# Side-chain substitutions in a nanobody designed against UPF0235 protein UU76_C0008G0013

The starting design is a nanobody (VHH) modelled against one face of the bacterial UPF0235 protein UU76_C0008G0013. All structures and binding outcomes described here are computed, and none has been measured.

Target sequence: MRVTVFVKLKAKQEKIEKISDTELQVWLREQPVEGKANKELIKLLAKHLKVPQKNIEIISGKTSKHKILEIIM

Starting nanobody: QVQLVESGGGLVQAGDSLRLSCAASGRSFLDALIGWFRQAPGKERERVASISATGSRTDYADSVKGRFTISRDNAKRTLYLQMNTLKPEDTAVYYCAARYIGEDYYWGQGTQVTVSS

The predicted pose of the binder on its target:
């Protein structure tokens, strides 16, 4: 599936909220260090969706708060 | 909300091929995690293969790599599993599965595949 993810950094708590069947709002505790925040996003989504991390790919917006991910189970 | 109907199972001999189909209706086929699972008697249901919305990415259980091919036809809302070089250990009920964000799995009724030696 393809999912649009809206990322908010420096949050007090990690959180995922479903906006629609194809859109998620995600809060991360990480600082805006690009590679680190993306790794934490993938880990959090893999746990939440119960899929392997290798099956989650950021296909657009690696440096943006608005990302498009491709996910398979 | 999504209906999944598997077909194409049967009794075959080791080394034979089968092609399974899964027809989806009622909810967006593109907006789900989708794949094939199987369950042998007395065992837990296991993932066999998964595919991306466009078909560009696939993943397989190690036990079926090189023998099974997952594909999809989005215009027909259909998922396929081509099973080649079947072995007795492939004997199971095969399920099409879909999962939407924040929800549990939707399953078809399953189709029996039996491989005799």
């Amino acid at each position: 599936m393809r999912v649009t993810v809206f990322v908010k950094l420096k949050a007090k708590q990690e959180k995922i909220e479903k906006i629609s069947d194809t859109e998620l709002q995600v809060w991360l505790r990480e600082q805006p260090v690009e590679g680190k925040a993306n790794k934490e996003l993938i880990k959090l989504l893999a746990k939440h969706l119960k899929v392997p991390q290798k099956n989650i790919e950021i296909i657009s917006g690696k440096t943006s708060k608005h990302k498009i991910l491709e996910i398979i189970m | 909300q999504v209906q999944l109907v598997e077909s194409g199972g049967g009794l075959v001999q080791a080394g034979d091929s089968l092609r399974l189909s899964c027809a989806a209706s009622g909810r967006s086929f593109l907006d789900a995690l989708i794949g094939w699972f199987r369950q042998a008697p007395g065992k837990e249901r296991e993932r066999v293969a998964s595919i991306s919305a466009t078909g560009s990415r696939t993943d397989y259980a190690d036990s079926v790599k090189g023998r099974f091919t997952i594909s999809r036809d989005n215009a027909k809302r259909t998922l396929y599993l081509q099973m080649n070089t079947l072995k007795p250990e492939d004997t199971a009920v095969y399920y099409c599965a879909a999962r939407y964000i924040g929800e549990d799995y939707y399953w078809g009724q399953g189709t029996q595949v039996t491989v005799s030696s």

Residues are numbered sequentially along each chain, not by an antibody scheme. The nanobody's CDR1 loop lies across the target's two ends, Met1 and Met73. CDR2 meets the target's charged Lys54 and Glu57, while CDR3 reaches its Lys18, Leu24 and Leu49.

Each candidate is made from, and compared with, the baseline, the best design so far. Substituted residues always belong to the nanobody, and the partners they touch belong to the target.

## 1. Positions 35, 51 and 99

The first candidate changes glycine 35 to isoleucine, isoleucine 51 to methionine and arginine 99 to leucine. Gly35 and Ile51 graze Met73 and Ile72 respectively, while Arg99 hydrogen-bonds to the Leu49 backbone. Predicted binding is greatly reduced, and the nanobody cannot be placed reliably. Leucine cannot supply arginine's hydrogen bond, and Ile35 may crowd Met73.

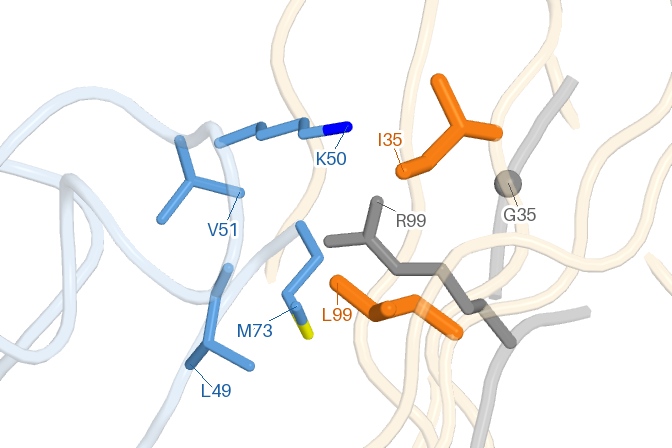
Arginine 99 to leucine and glycine 35 to isoleucine, with old side chains gray, new ones orange and target residues, including Leu49 and Met73, blue. These views use one predicted model apiece and draw its polar contacts as dashes; only those that persist from model to model count as bonds in the text.

## 2. Positions 50 and 59

Serine 50 to alanine accompanies aspartate 59 to threonine. Ser50 hydrogen-bonds to the Met73 backbone, and Asp59 has a salt bridge with Lys54 and a hydrogen bond to Asn55. The candidate comes out far behind in the prediction. Ala50 still touches Met73, but all those polar links disappear. A new hydrogen bond from the nanobody's Arg47 to Met73 apparently cannot compensate.

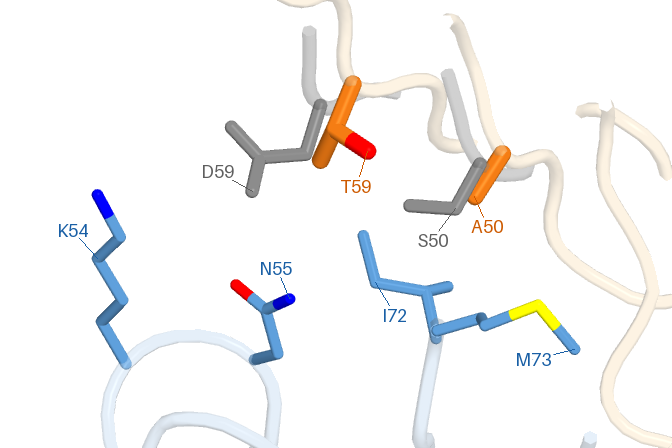
Aspartate 59 to threonine and serine 50 to alanine, with target Lys54, Asn55 and Met73.

## 3. Positions 32, 57 and 58

Here the substitutions are alanine 32 to aspartate, arginine 57 to lysine and threonine 58 to histidine. Arg57 bonds to Glu57 and the Lys54 backbone, whereas Ala32 only skims Met1 and Thr58 skims Ile72. The nanobody is predicted to bind much worse, with no dependable placement. Lysine keeps the charge but may not span both partners as arginine's broad tip does, though either companion could be responsible.

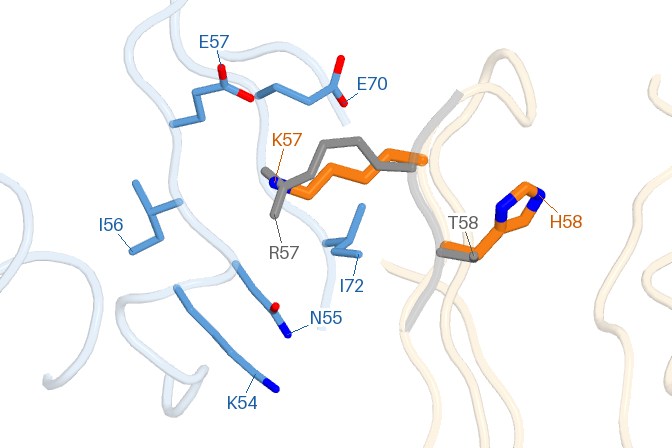
Arginine 57 to lysine and threonine 58 to histidine, with target Lys54, Glu57 and Ile72.

## 4. Positions 30 and 99

This candidate changes leucine 30 to histidine and arginine 99 to histidine, affecting a faint Met1 contact and the bond to the Leu49 backbone. Predicted binding is reduced. His30 has no steady partner, and His99 rests against Leu49 without the hydrogen bond, perhaps because it is too short. The nanobody's Ser50 also loses its bond to Met73.

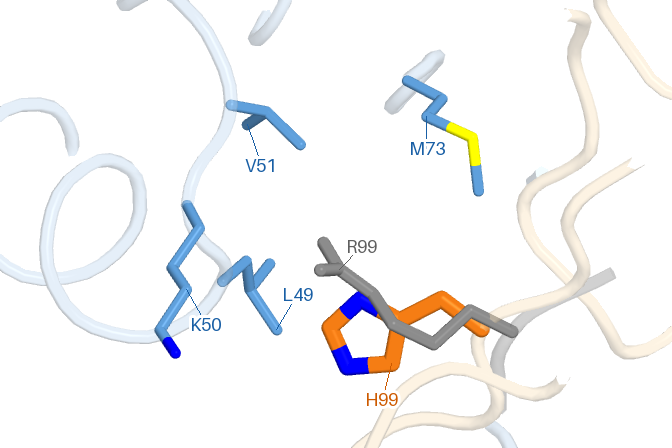
Arginine 99 to histidine, with target Leu49, Lys50 and Met73.

## 5. Positions 32 and 33

Alanine 32 to glycine is paired with leucine 33 to serine. Ala32 brushes Met1, while Leu33 nestles among Met1, Ile71, Ile72 and Met73. The pair falls far behind in the prediction, and the binding arrangement becomes uncertain. A small, polar serine probably leaves this hydrophobic patch unfilled, and glycine may loosen the loop.

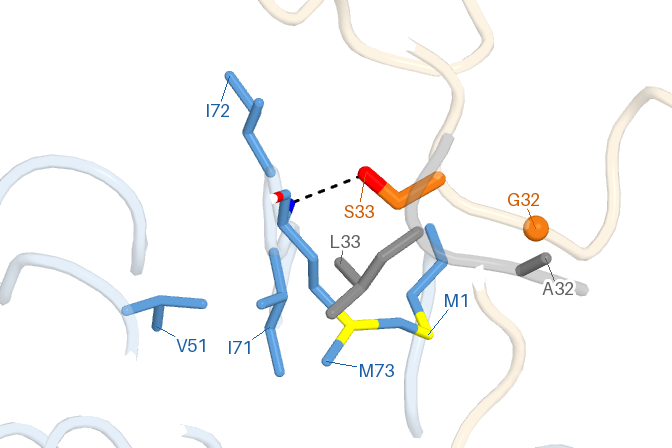
Leucine 33 to serine and alanine 32 to glycine, with target Met1, Ile71, Ile72 and Met73.

## 6. Positions 31 and 34

The substitutions are aspartate 31 to asparagine and isoleucine 34 to leucine, at residues that lie against Thr22 and lightly touch Met73, respectively. The candidate is predicted to bind worse. Both contacts persist, so they do not explain the result. Elsewhere, the nanobody's Arg47 leaves Met73 and approaches the like-charged Lys54.

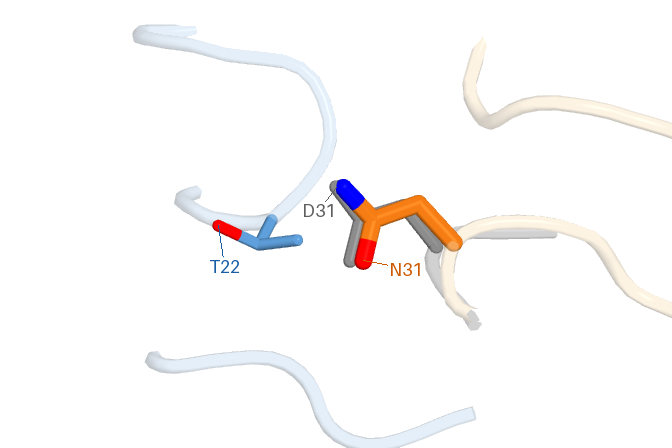
Aspartate 31 to asparagine, with target Thr22.

## 7. Positions 33 and 57

Leucine 33 to arginine alters the contact with the target's chain ends, and arginine 57 to glutamate alters the link to Lys54 and Glu57. Predicted binding drops sharply, and no convincing complex emerges. Both are plausible causes, since one puts a charge into a hydrophobic patch and the other sets an acid opposite an acid.

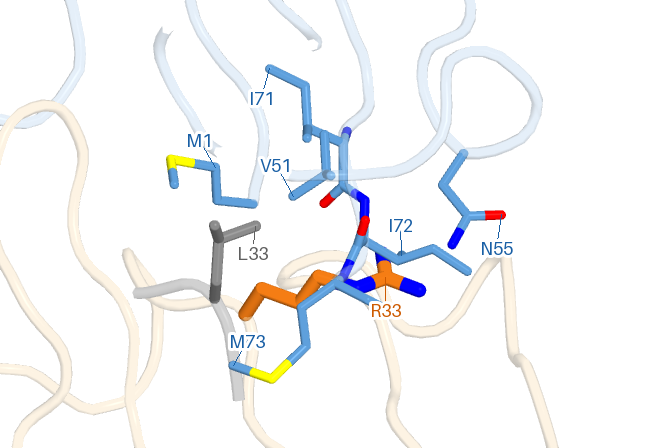
Leucine 33 to arginine, laid onto the earlier design's pose, with target Met1, Ile71 and Met73.

## 8. Positions 56 and 103

Next come serine 56 to alanine and glutamate 103 to tyrosine. Ser56 grazes Glu70, and Glu103 forms a salt bridge with Lys18 while lying near the like-charged Asp21. The candidate comes out behind in the prediction. Ala56 loses contact, and Tyr103 only brushes Lys18, suggesting that the salt bridge outweighs any repulsion from Asp21.

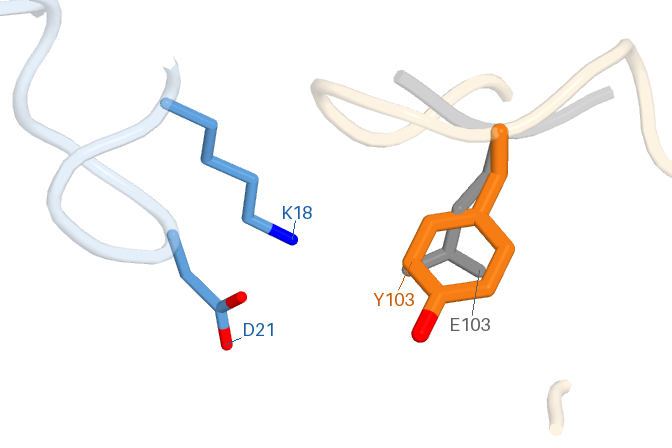
Glutamate 103 to tyrosine, with target Lys18 and Asp21.

## 9. Positions 34, 53 and 102

This candidate combines isoleucine 34 to valine, alanine 53 to serine and glycine 102 to leucine. Ile34 skims Met73, Ala53 skims Met1, and Gly102 has no steady partner. Predicted binding is improved, and all three substitutions enter the baseline. Val34 and Ser53 remain marginal, while Leu102 settles against Ile16, Lys18, Leu24 and Leu49. Covering this largely hydrophobic surface is a plausible benefit, although that substitution is not tested alone.

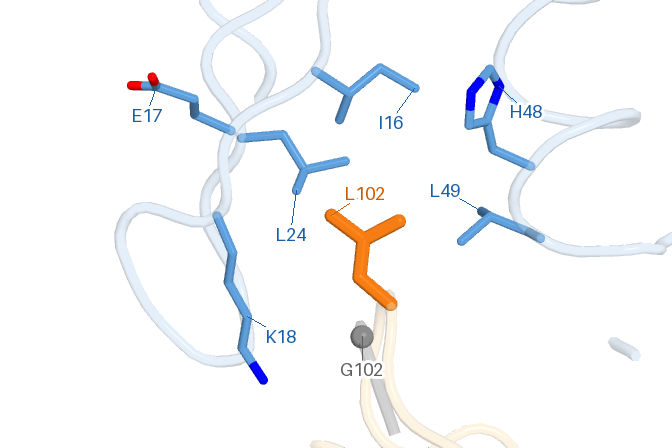
Glycine 102 to leucine, with target Ile16, Lys18, Leu24 and Leu49.

## 10. Positions 30 and 98

Leucine 30 to isoleucine is joined by alanine 98 to isoleucine. Leu30 just reaches Met1, and Ala98 has no lasting target contact. The candidate comes out ahead in the prediction and becomes the baseline. Neither residue gains a partner, so direct contacts offer no explanation, though the nanobody's Asp31 is no longer close to the like-charged Asp21.

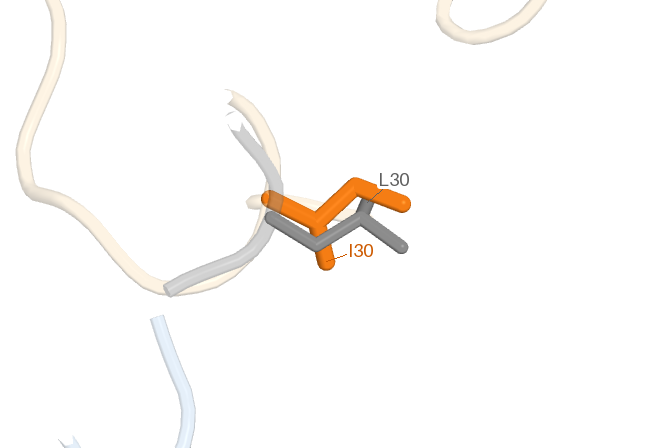
Leucine 30 to isoleucine, with no target residue close enough to be drawn.

## 11. Positions 101 and 105

The substitutions are isoleucine 101 to leucine and tyrosine 105 to proline. Ile101 now touches Lys18, Asp21, Leu24 and Leu49, with its backbone hydrogen-bonded to Lys18, and Tyr105 leans on Met73. The nanobody is predicted to bind better, and both are carried forward. Leu101 keeps the hydrogen bond and also reaches Met1, Val3 and Thr22, while Pro105 gives up Met73. Leucine's branching may fit this pocket better, or proline may stiffen the loop.

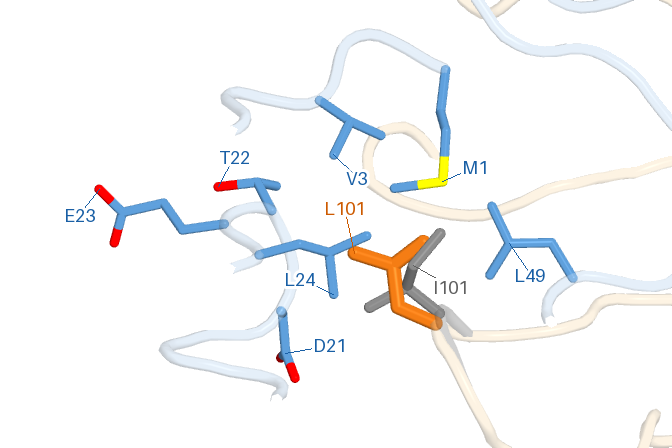
Isoleucine 101 to leucine, with target Met1, Val3, Leu24 and Leu49.

## 12. Positions 50 and 57

Serine 50 to asparagine and arginine 57 to asparagine replace the residues bonded to Met73 and to Lys54 and Glu57, respectively. Predicted binding is reduced. Asn50 touches Met73 without a hydrogen bond, and Asn57 merely skims Glu70 and Ile72. Polarity alone seems insufficient without the appropriate reach and charge.

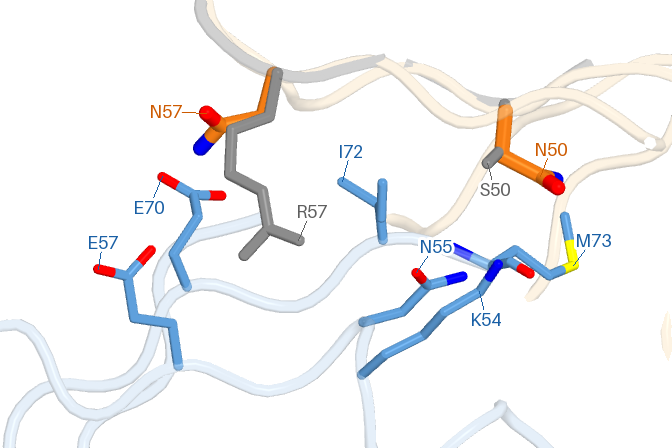
Arginine 57 to asparagine and serine 50 to asparagine, with target Lys54, Glu57 and Met73.

## 13. Positions 51, 53 and 99

This candidate changes isoleucine 51 to methionine, serine 53 to tryptophan and arginine 99 to valine. Ile51 grazes Ile72, Ser53 grazes Met1 and Glu70, and Arg99 now bonds to the backbones of both Leu49 and Lys50. It ends up far behind in the prediction. Met51 stays marginal, Trp53 finds no partner, and Val99 touches Met73 instead. The nanobody's Leu101 also loses Leu49 and its Leu102 loses Ile16, suggesting that arginine helps seat CDR3.

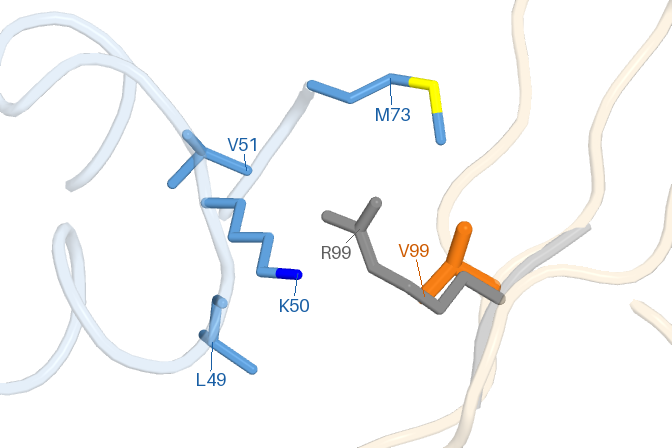
Arginine 99 to valine, with target Leu49, Lys50 and Met73.

## 14. Positions 33 and 35

Leucine 33 to isoleucine and glycine 35 to proline affect the residue lodged between the target's chain ends and one that brushes Met73. The candidate is predicted to bind much worse, and its position is unresolved. Isoleucine is still hydrophobic, so shape may matter, but proline could equally distort the nanobody's strand.

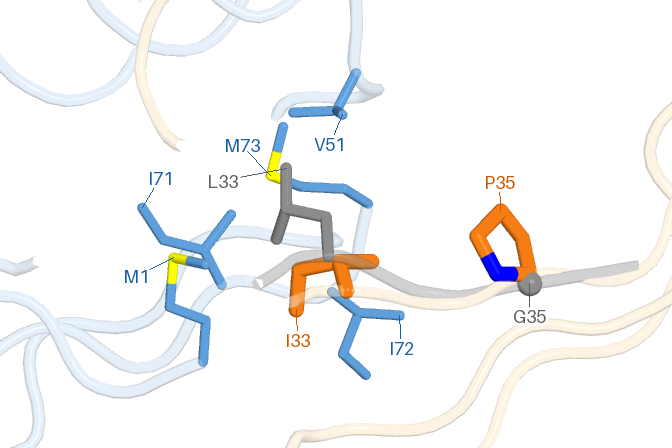
Leucine 33 to isoleucine and glycine 35 to proline, with target Met1, Ile71 and Met73.

## 15. Positions 33, 97 and 102

The substitutions are leucine 33 to valine, alanine 97 to phenylalanine and leucine 102 to arginine. Leu33 contacts the chain ends, Ala97 skims Met73, and Leu102 covers Ile16, Lys18, Leu24, His48 and Leu49. Predicted binding is greatly reduced, with no trustworthy placement. Valine may underfill its site, phenylalanine may crowd its surroundings, and arginine would bring positive charge near Lys18.

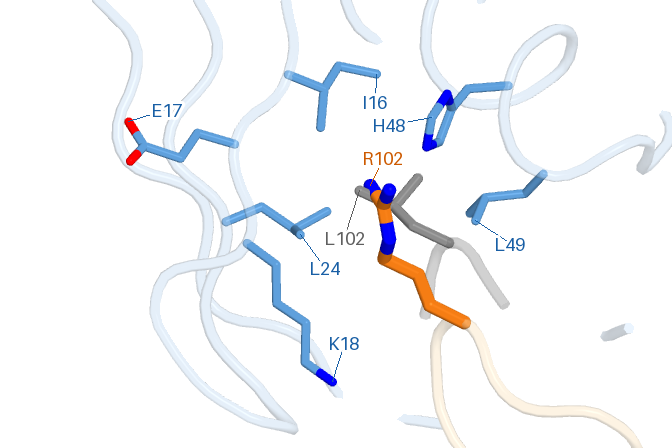
Leucine 102 to arginine, with target Ile16, Lys18, Leu24 and Leu49.

## 16. Positions 35 and 99

Glycine 35 to methionine and arginine 99 to tryptophan replace a slight Met73 contact and the bonds to Leu49 and Lys50. The prediction puts this candidate far behind and yields no reliable complex. Tryptophan is unlikely to reproduce arginine's hydrogen bonds, and position 35 may lack room for a side chain.

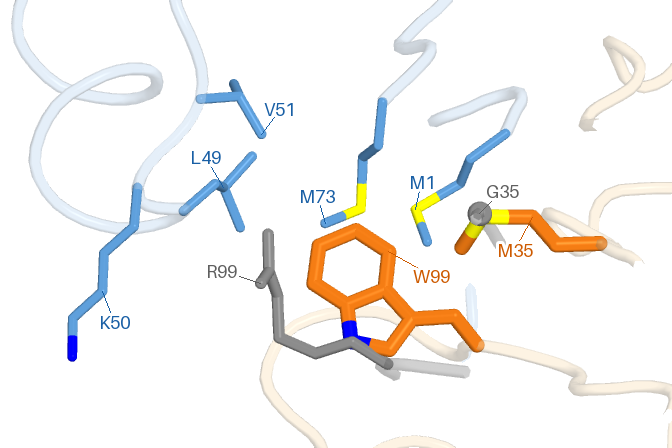
Arginine 99 to tryptophan and glycine 35 to methionine, with target Leu49, Lys50 and Met73.

## 17. Positions 30 and 101

Isoleucine 30 to leucine accompanies leucine 101 to phenylalanine. Ile30 grazes Met1, and Leu101 fills the pocket around Val3 and Leu24. The nanobody is predicted to bind much worse. Leu30 loses contact, while Phe101 stays in the pocket but gives up Asp21 and Thr22. The nanobody's neighbouring Leu102 loses Ile16 and Leu24, so the larger ring may displace the loop.

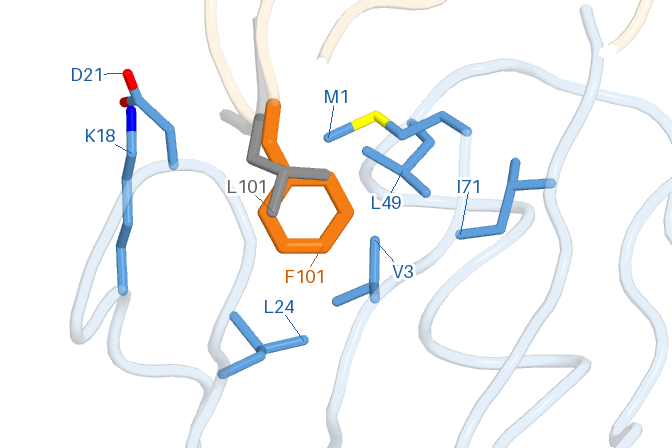
Leucine 101 to phenylalanine, with target Met1, Val3, Leu24 and Leu49.

## 18. Positions 30 and 53

Here isoleucine 30 to leucine is paired with serine 53 to threonine. Both old residues brush Met1, and Ser53 also skims Glu70. Predicted binding is essentially unchanged, and the baseline stands. Both replacements touch Met1 lightly. Since Leu30 is tolerated here, Phe101 is the likelier cause of the preceding loss.

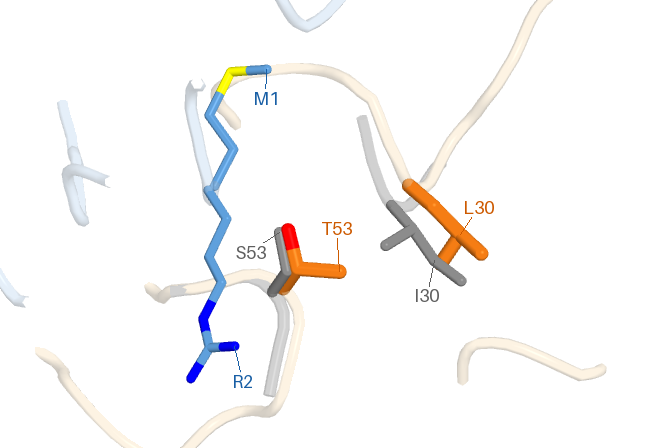
Serine 53 to threonine and isoleucine 30 to leucine, with target Met1 and Arg2.

## The final design and what the target favors

Candidate 11 is the best overall, with a confidently modelled interface and far better predicted binding than the start. It carries Ile30, Val34, Ser53, Ile98, Leu101, Leu102 and Pro105.

Final nanobody: QVQLVESGGGLVQAGDSLRLSCAASGRSFIDALVGWFRQAPGKERERVASISSTGSRTDYADSVKGRFTISRDNAKRTLYLQMNTLKPEDTAVYYCAIRYLLEDPYWGQGTQVTVSS

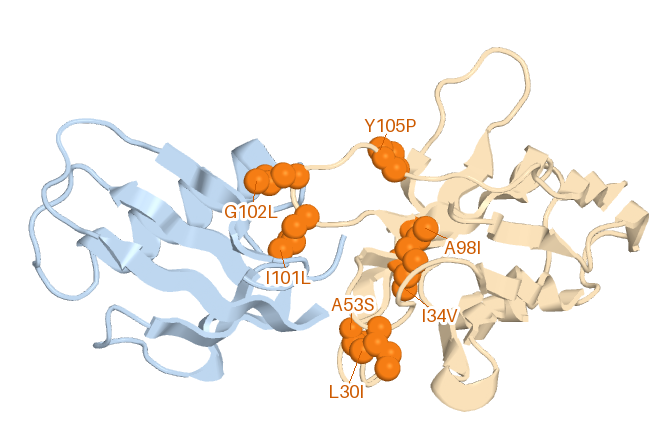
The whole final complex, with the target pale blue, the nanobody pale orange and side chains that differ from the start as orange spheres.

Because substitutions come in groups, individual preferences remain inferences. The predictions favor leucine at nanobody position 33, against the target's chain ends, and at 101 and 102, across the hydrophobic surface around the target's Leu24 and Leu49. Around these, they favor precisely placed polar groups on the nanobody: Ser50 for the Met73 backbone, Arg57 for Glu57 and the Lys54 backbone, Asp59 for Lys54 and Asn55, Arg99 for the Leu49 and Lys50 backbones, and Glu103 for Lys18. Nanobody positions 30 and 53 tolerate conservative changes. The predictions disfavor removing those polar links, replacing Gly35, introducing charge at 33 or 102, and placing an aromatic ring at 101.